Antibody substitutions against a halobacterial winged helix-turn-helix regulator

The target was a winged helix-turn-helix transcriptional regulator from Halobacteria.

Target sequence: MPGEAEDNGLSDEELDLYGYVSSSKRRVSVVTALKDNPMTPKQVAESADIRLNHVSNVLSELSDEALVTCINPHRKRGRVYRLTEVGDRVSKKVIQNE

Starting antibody Fv, numbered sequentially along its heavy (H:) and light (L:) chains: VH: EVKLVESGGGLVKLGGSLKLSCAASGFTFSSYGMSWVRQTPEKRLELVAAIIIDGSKTYYPDTVKGLFTISRDNAKNTLYLQMSRLKSEDTALYYCTRALEPGDDLGDLDYWGQGTSVTVSS VL: DIVLTQSTSSLSASLGDRVTITCRASQDIFENLSWYQQRPDGTVKLLIYYADNLVSGVPSRFSGSGSGTDYSLTITNLEQEDIATYFCQQTLELPPSTFGGGTKLEIK

Here is the predicted structure of the unmutated complex.
Amino acid sequence: MPGEAEDNGLSDEELDLYGYVSSSKRRVSVVTALKDNPMTPKQVAESADIRLNHVSNVLSELSDEALVTCINPHRKRGRVYRLTEVGDRVSKKVIQNE
Amino acid sequence: EVKLVESGGGLVKLGGSLKLSCAASGFTFSSYGMSWVRQTPEKRLELVAAIIIDGSKTYYPDTVKGLFTISRDNAKNTLYLQMSRLKSEDTALYYCTRALEPGDDLGDLDYWGQGTSVTVSS
Amino acid sequence: DIVLTQSTSSLSASLGDRVTITCRASQDIFENLSWYQQRPDGTVKLLIYYADNLVSGVPSRFSGSGSGTDYSLTITNLEQEDIATYFCQQTLELPPSTFGGGTKLEIK
């Protein structure tokens, strides 16, 4: 049920992150692109219909908040990103309310 | 000309230790990540150690973690591999290798030495 | 660990032939795949990185392709100097970064 899921599904910190993601169309689009699969920035840009340089900035923002992580941090290029466990929970809530 | 020259291989008893060296020249050694790759008698390739440019981060597969130690001396343009408690499966030709991309990239390996042979006898 | 399978361990071909060597990954590696040539004297060279980028100085008769889990190295107009063993490597994960078992190419 919506009320119980909202209160019991996310901690207070996760609710703040929900607001953080929801306040930006680009952040919403990026987490939506990543909801099912890890992706490169190029794949995210194509899926979200966002320019690549904007995707890189959003991925950096989401990484700073531990919502997204890089699978291959030892590589300079060709990086692949996925939602963290927290990012997955927050993104599901974001997608439900969009 | 980029050159990587390995040394220090040889015959060693089971349970023994050996330190390999790799002398680098022809490029700015301190700008490139480095790795050790071994080739077994069955001709299989394994990356056994990798190290970033300042030496602060190292990587090992589980097969050698805690037994092998990679290090570098950027002032001497030298890469090292310290091997301990050697087992028969460590018998291989050990290659010094350089990462293709300068900086902290540890992926593709564009230059390989000729290798130094390590034989672990029972 | 990501397993790379080169299903053909040995391959014979004639001079001038076109050959294709395959490498299958146990999971999507997002084109993080390299190809290496090891000549009989033990010399190892990087041929291809990021699935399809030819290293400078490598003959253009070498090419790479693939995505997801399925990758290929193609050699056209086969020459005597192409006698070698060819290995794929996944560069997505470290540790371990893993190699295929190799495909030995011989010319009849």

All structures and binding effects described here were predicted by computation, and none was measured.

Round 1. H:D105L ranked far lower than the starting design. In CDR-H3, H:Asp105 had lain against the target's Arg75 and Lys76, forming a salt bridge with the arginine and a hydrogen bond to the lysine's backbone. Leucine is similar in size, but it has no charge and its side chain cannot hydrogen-bond. The variant could not be placed reliably on the target, probably in part because a greasy group was a poor partner for this basic loop. The start remained the working design.

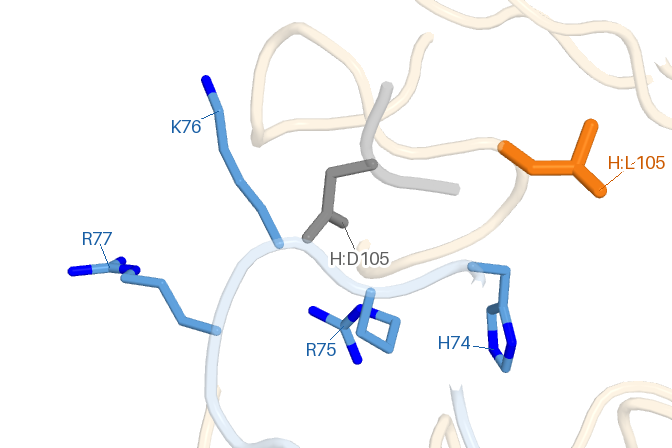
H:D105L overlaid on the earlier design's pose near His74, Arg75, Lys76 and Arg77, with the old side chain in gray, the new one in orange and target residues in blue. These views use one predicted model apiece and draw its polar contacts as dashes; the description keeps to bonds found in a majority of the models.

Round 2. With H:D104N + H:D105W + H:D108Q + L:Y50F, predicted binding was greatly reduced. The heavy-chain substitutions stripped negative charge from CDR-H3, where H:Asp104 had only grazed His74 and Lys76 but H:Asp105 and H:Asp108 had both paired with Arg75. In CDR-L2, L:Tyr50 had rested on Gly78 and hydrogen-bonded to Arg75 and the backbone of Arg77, and phenylalanine lacks its hydroxyl. No trustworthy binding mode emerged. Lost charge complementarity was a plausible cause, although no single substitution could be blamed, and all were dropped.

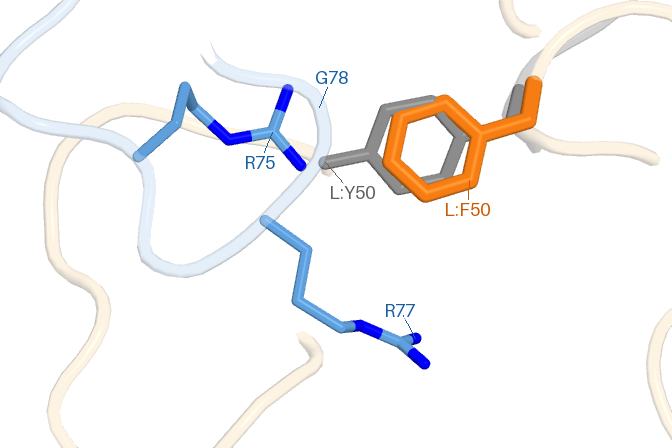
L:Y50F superposed on the earlier design's pose, with target Arg75, Arg77 and Gly78.

Round 3. L:E93F improved the modelled interface. L:Glu93, in CDR-L3, had made only glancing contact with His74, whereas the phenylalanine packed against Ile71. A carboxylate with no charged partner had thus given way to a ring that could cover an aliphatic side chain, and that added hydrophobic contact was the likely source of the gain. This variant became the working design.

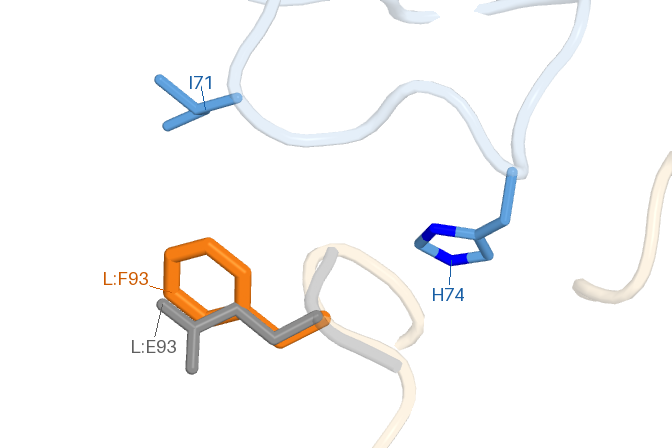
L:E93F beside Ile71 and His74 of the target.

Round 4. H:D105G was inferior to the working design by the score. Removing the side chain abolished the salt bridge to Arg75 and the hydrogen bond to the Lys76 backbone, leaving glycine just brushing His74 and Lys76. The backbone of H:Leu106 picked up a hydrogen bond to Arg75, and L:Thr91 settled against the same arginine, but these did not make up the difference. Both glycine and leucine had now fallen short, which suggested that the carboxylate itself mattered. H:Asp105 stayed.

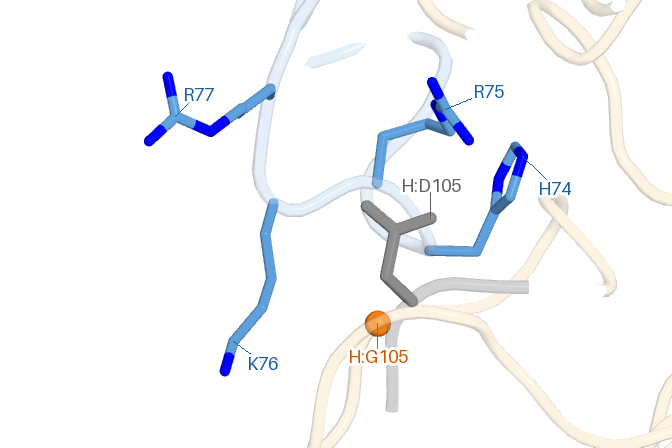
H:D105G with the target stretch from His74 to Arg77.

Round 5. The predicted effect of H:D105N + H:L106F + L:N32H + L:Y50R was strongly negative. Before the change, H:Asp105 had engaged Arg75 and Lys76, and H:Leu106 had shared a main-chain hydrogen bond with His74. L:Asn32 of CDR-L1 had hydrogen-bonded to Arg75 and the Gly78 backbone, while L:Tyr50 lay on Gly78. The variant had no dependable pose, so its contacts could not be read. Removing an acid while adding an arginine beside an already basic loop may have been unfavorable, but the individual effects were inseparable. None was kept.

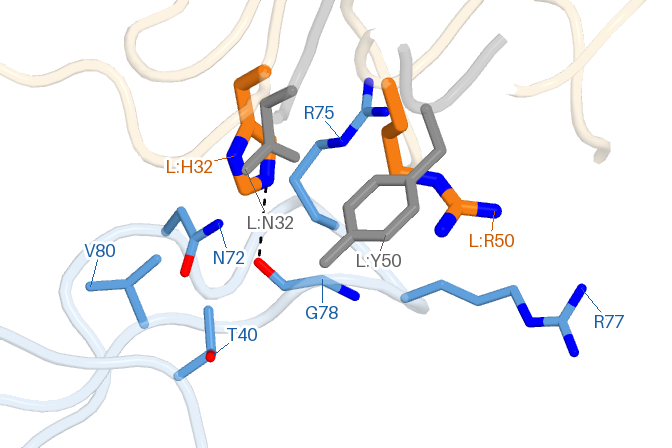
L:N32H and L:Y50R with target Thr40, Asn72, Arg75, Arg77, Gly78 and Val80.

Round 6. H:D108S reduced predicted binding. H:Asp108 of CDR-H3 had formed a salt bridge with Arg75, and the shorter, neutral serine made no persistent contact with the target. Elsewhere, L:Leu92 gained packing on Ile71 and a backbone hydrogen bond to His74, while L:Asn32 lost its bond to the Gly78 backbone. Arg75 appeared to benefit from having this acid as well as H:Asp105, and the working design retained it.

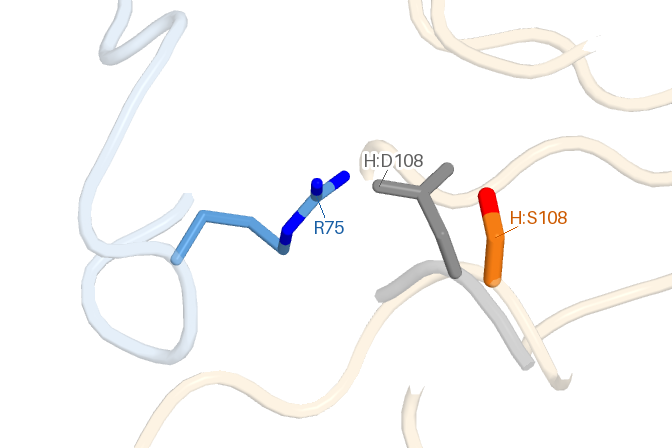
H:D108S and the target's Arg75.

Round 7. H:E101D ranked higher than the working design. Glutamate and aspartate at this CDR-H3 position both formed a salt bridge with Arg77, so the charge pair survived the removal of a methylene. The new contacts were in the light chain, where L:Asn32 packed against Gly78 and the framework residue L:Tyr49 against Arg77. The shorter acid may have held the target loop a little more snugly against the light chain. H:Asp101 was carried forward alongside L:Phe93.

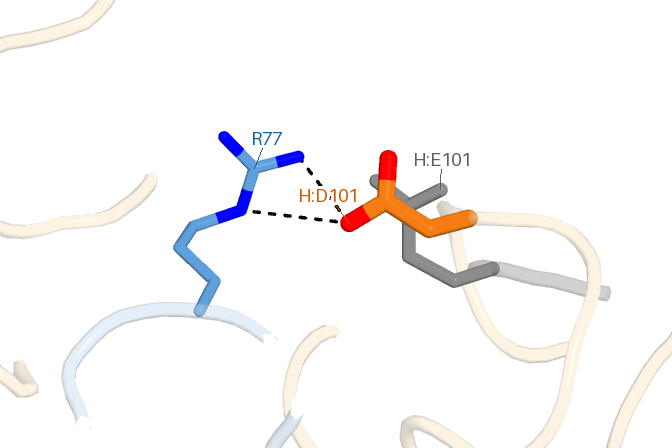
H:E101D and the target's Arg77.

Round 8. With L:L92F, the modelled interface deteriorated sharply. The phenylalanine in CDR-L3 packed on Asn72 and Val80, just as leucine had, and the losses appeared around it. L:Asn32 came off Gly78, L:Tyr50 off Arg77, and the neighboring L:Phe93 off Ile71. The larger, rigid ring probably could not be accommodated without shifting the target away from other light-chain residues. Leucine was retained.

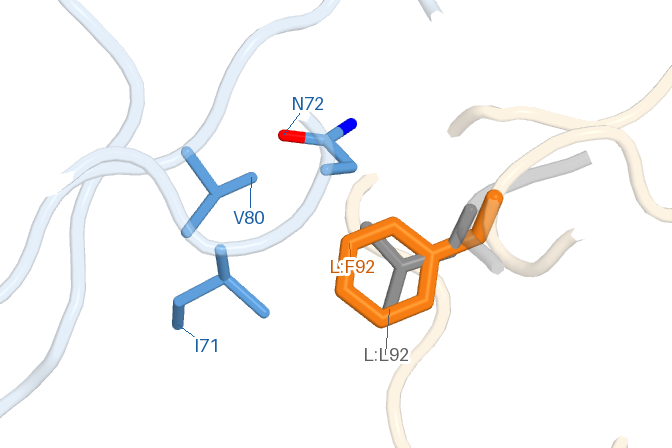
L:L92F among target residues Ile71, Asn72 and Val80.

Round 9. L:F93W was far inferior by the score. Tryptophan still packed against Ile71, and the only contact lost was that of L:Tyr50 with Arg77. The bulkier indole may have disturbed the seating of the loop, but the contacts did not account for so large a drop. The working design kept L:Phe93.

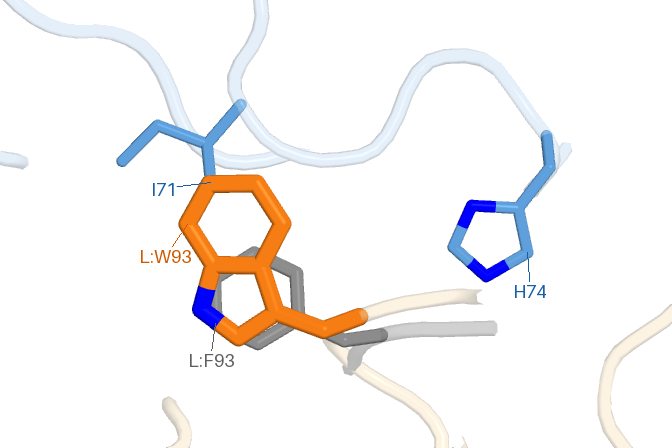
L:F93W next to target Ile71 and His74.

Round 10. For L:L94R, the predicted effect was negative. Leucine and arginine at this CDR-L3 position both lay against His74, but the surrounding contacts were rearranged. H:Asp101 gained packing on Lys76, and L:Leu92 exchanged its packing on Asn72 for a backbone hydrogen bond to that residue. H:Leu106 lost its main-chain bond with His74, and L:Tyr50 lost contact with Arg77. A positive charge may have been unwelcome near so many basic target residues, and the substitution was discarded.

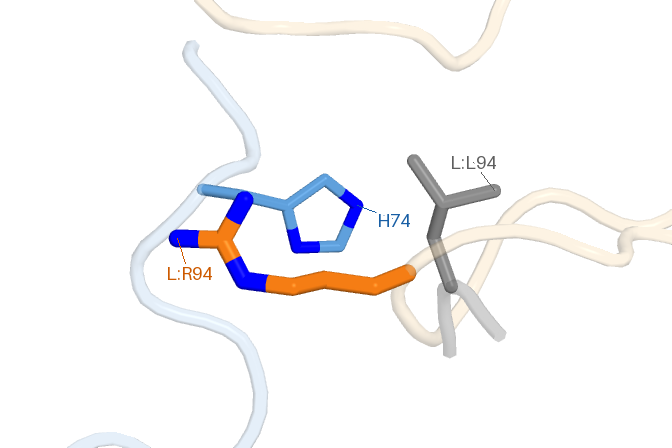
L:L94R and the target's His74.

Round 11. H:D108G ranked much lower than the working design. As with serine, the salt bridge to Arg75 disappeared and the position no longer held any steady contact with the target. The main-chain bond between H:Leu106 and His74 also went, as did the packing of L:Tyr49 on Arg77. The missing carboxylate was the likeliest common explanation for the serine and glycine results, and glycine may additionally have loosened CDR-H3. H:Asp108 remained in place.

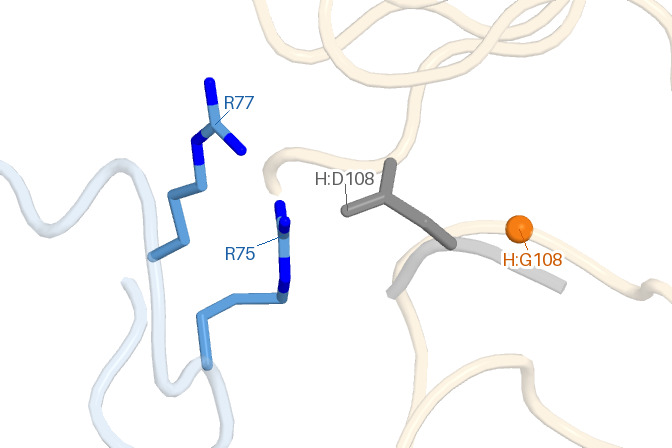
H:D108G with target Arg75 and Arg77.

Round 12. H:P102G + H:D110A + L:E31G + L:P95V improved predicted binding. None of the original residues had been in sustained contact with the target. Afterward, H:Gly102 lightly touched Lys76, while H:Ala110 in CDR-H3, L:Gly31 in CDR-L1 and L:Val95 in CDR-L3 still made no lasting contact. The main-chain bond from H:Leu106 to His74 was lost, so it was apparently dispensable. Replacing the prolines might have let the loops relax, but the contacts did not explain the gain, and no one substitution could be credited. All four entered the working design.

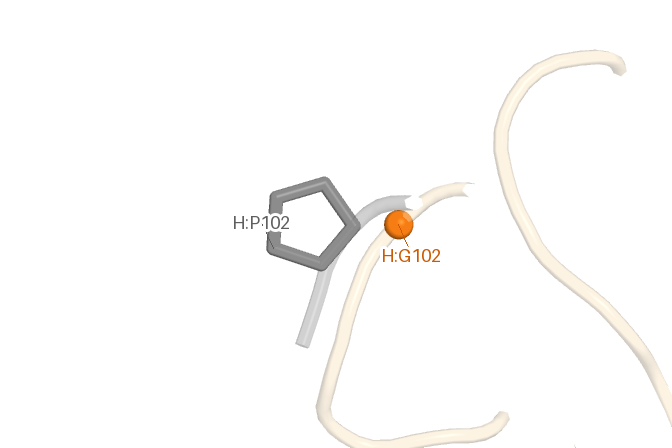
H:P102G, with no target residue near enough to be drawn.

Round 13. H:Y59L + H:D101S + H:G102T + L:L92I caused a large deterioration of the modelled interface. In CDR-H2, the faint contact of H:Tyr59 with His74 vanished with leucine. H:Ser101 gave up the salt bridge to Arg77 and merely skimmed Lys76, while H:Thr102 gained a backbone hydrogen bond to that lysine. L:Ile92, which branches closer to the main chain than leucine, kept Asn72 but no longer reached Val80. The lost charge pair and the lost hydrophobic contact were both reasonable suspects, though neither was tested alone. The working design was unchanged.

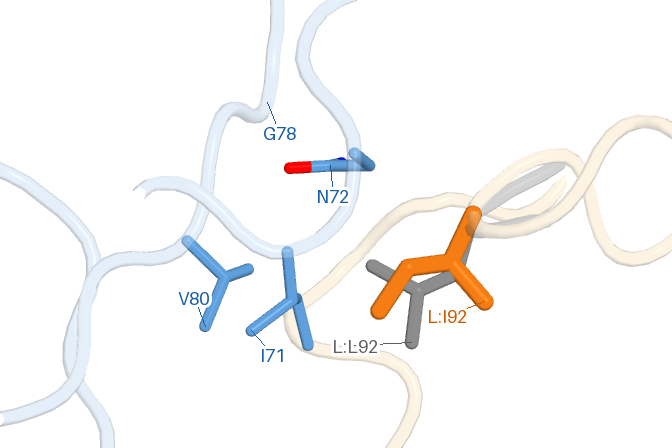
L:L92I with target Ile71, Asn72, Gly78 and Val80.

Round 14. L:F93L ranked lower. Where phenylalanine had packed on Ile71, leucine made only marginal contact with Ile71 and His74. Taken with the glutamate and tryptophan results, this suggested that hydrophobicity alone was not enough and that a phenyl ring offered suitable reach without excess bulk. L:Phe93 was preserved.

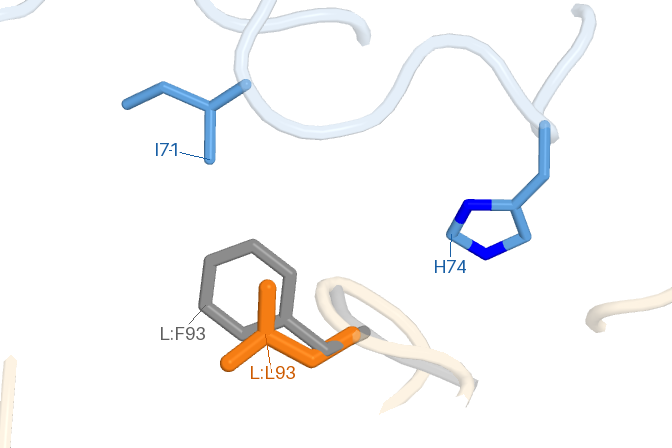
L:F93L alongside Ile71 and His74 of the target.

Round 15. L:Y50I left predicted binding essentially unchanged. L:Tyr50 had packed on Arg77 and Gly78, and isoleucine maintained the contact with Arg77 alone. In this background, neither the ring nor the hydroxyl seemed essential, perhaps because a nonpolar surface against the arginine was sufficient. With no advantage to the substitution, the tyrosine stayed.

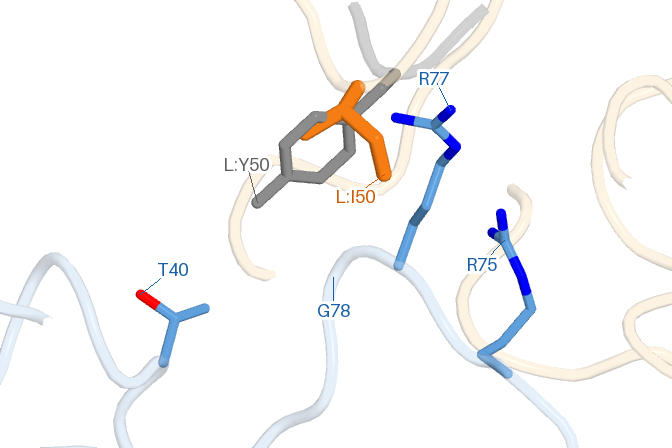
L:Y50I with target Thr40, Arg75, Arg77 and Gly78.

The best design overall was the one from round 12, carrying H:E101D + H:P102G + H:D110A + L:E31G + L:E93F + L:P95V. It ranked far higher than the start, and its interface was predicted with confidence.

Final design: VH: EVKLVESGGGLVKLGGSLKLSCAASGFTFSSYGMSWVRQTPEKRLELVAAIIIDGSKTYYPDTVKGLFTISRDNAKNTLYLQMSRLKSEDTALYYCTRALDGGDDLGDLAYWGQGTSVTVSS VL: DIVLTQSTSSLSASLGDRVTITCRASQDIFGNLSWYQQRPDGTVKLLIYYADNLVSGVPSRFSGSGSGTDYSLTITNLEQEDIATYFCQQTLFLVPSTFGGGTKLEIK

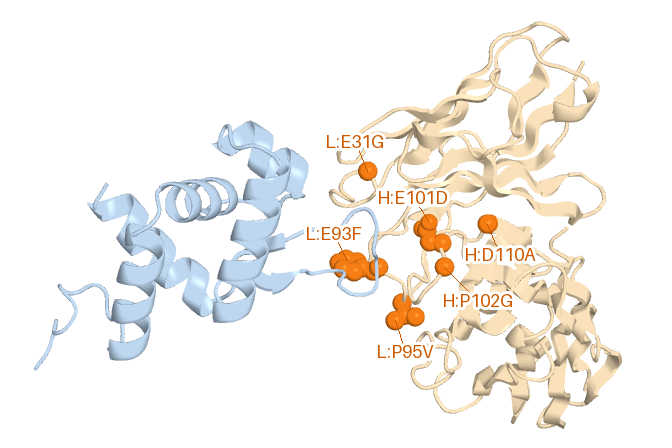
The whole final complex, with the target in pale blue, the binder in pale orange and side chains that differ from the start as orange spheres.

The predictions favored a binder that met the target loop from Ile71 to Val80 with acids at its basic residues and well-sized hydrophobic groups on its flanks. In the final model, H:Asp105 paired with Arg75 and bonded to the Lys76 backbone, H:Asp108 bridged to Arg75 and Arg77, and H:Asp101 paired with Arg77, where it had outranked glutamate. The light chain supplied hydrogen bonds from L:Thr91 to Arg75 and from L:Asn32 to the Gly78 backbone. Its packing came from L:Phe93 on Ile71, L:Leu92 on Asn72 and Val80, L:Leu94 on His74, L:Phe30 on Pro38 and Val80, and L:Tyr49 and L:Tyr50 on Arg77, with isoleucine tolerated in place of L:Tyr50. The models argued against neutralizing the salt-bridging CDR-H3 acids, putting arginine in place of L:Leu94, enlarging L:Leu92 to phenylalanine, or exchanging L:Phe93 for either the bulkier tryptophan or the smaller leucine.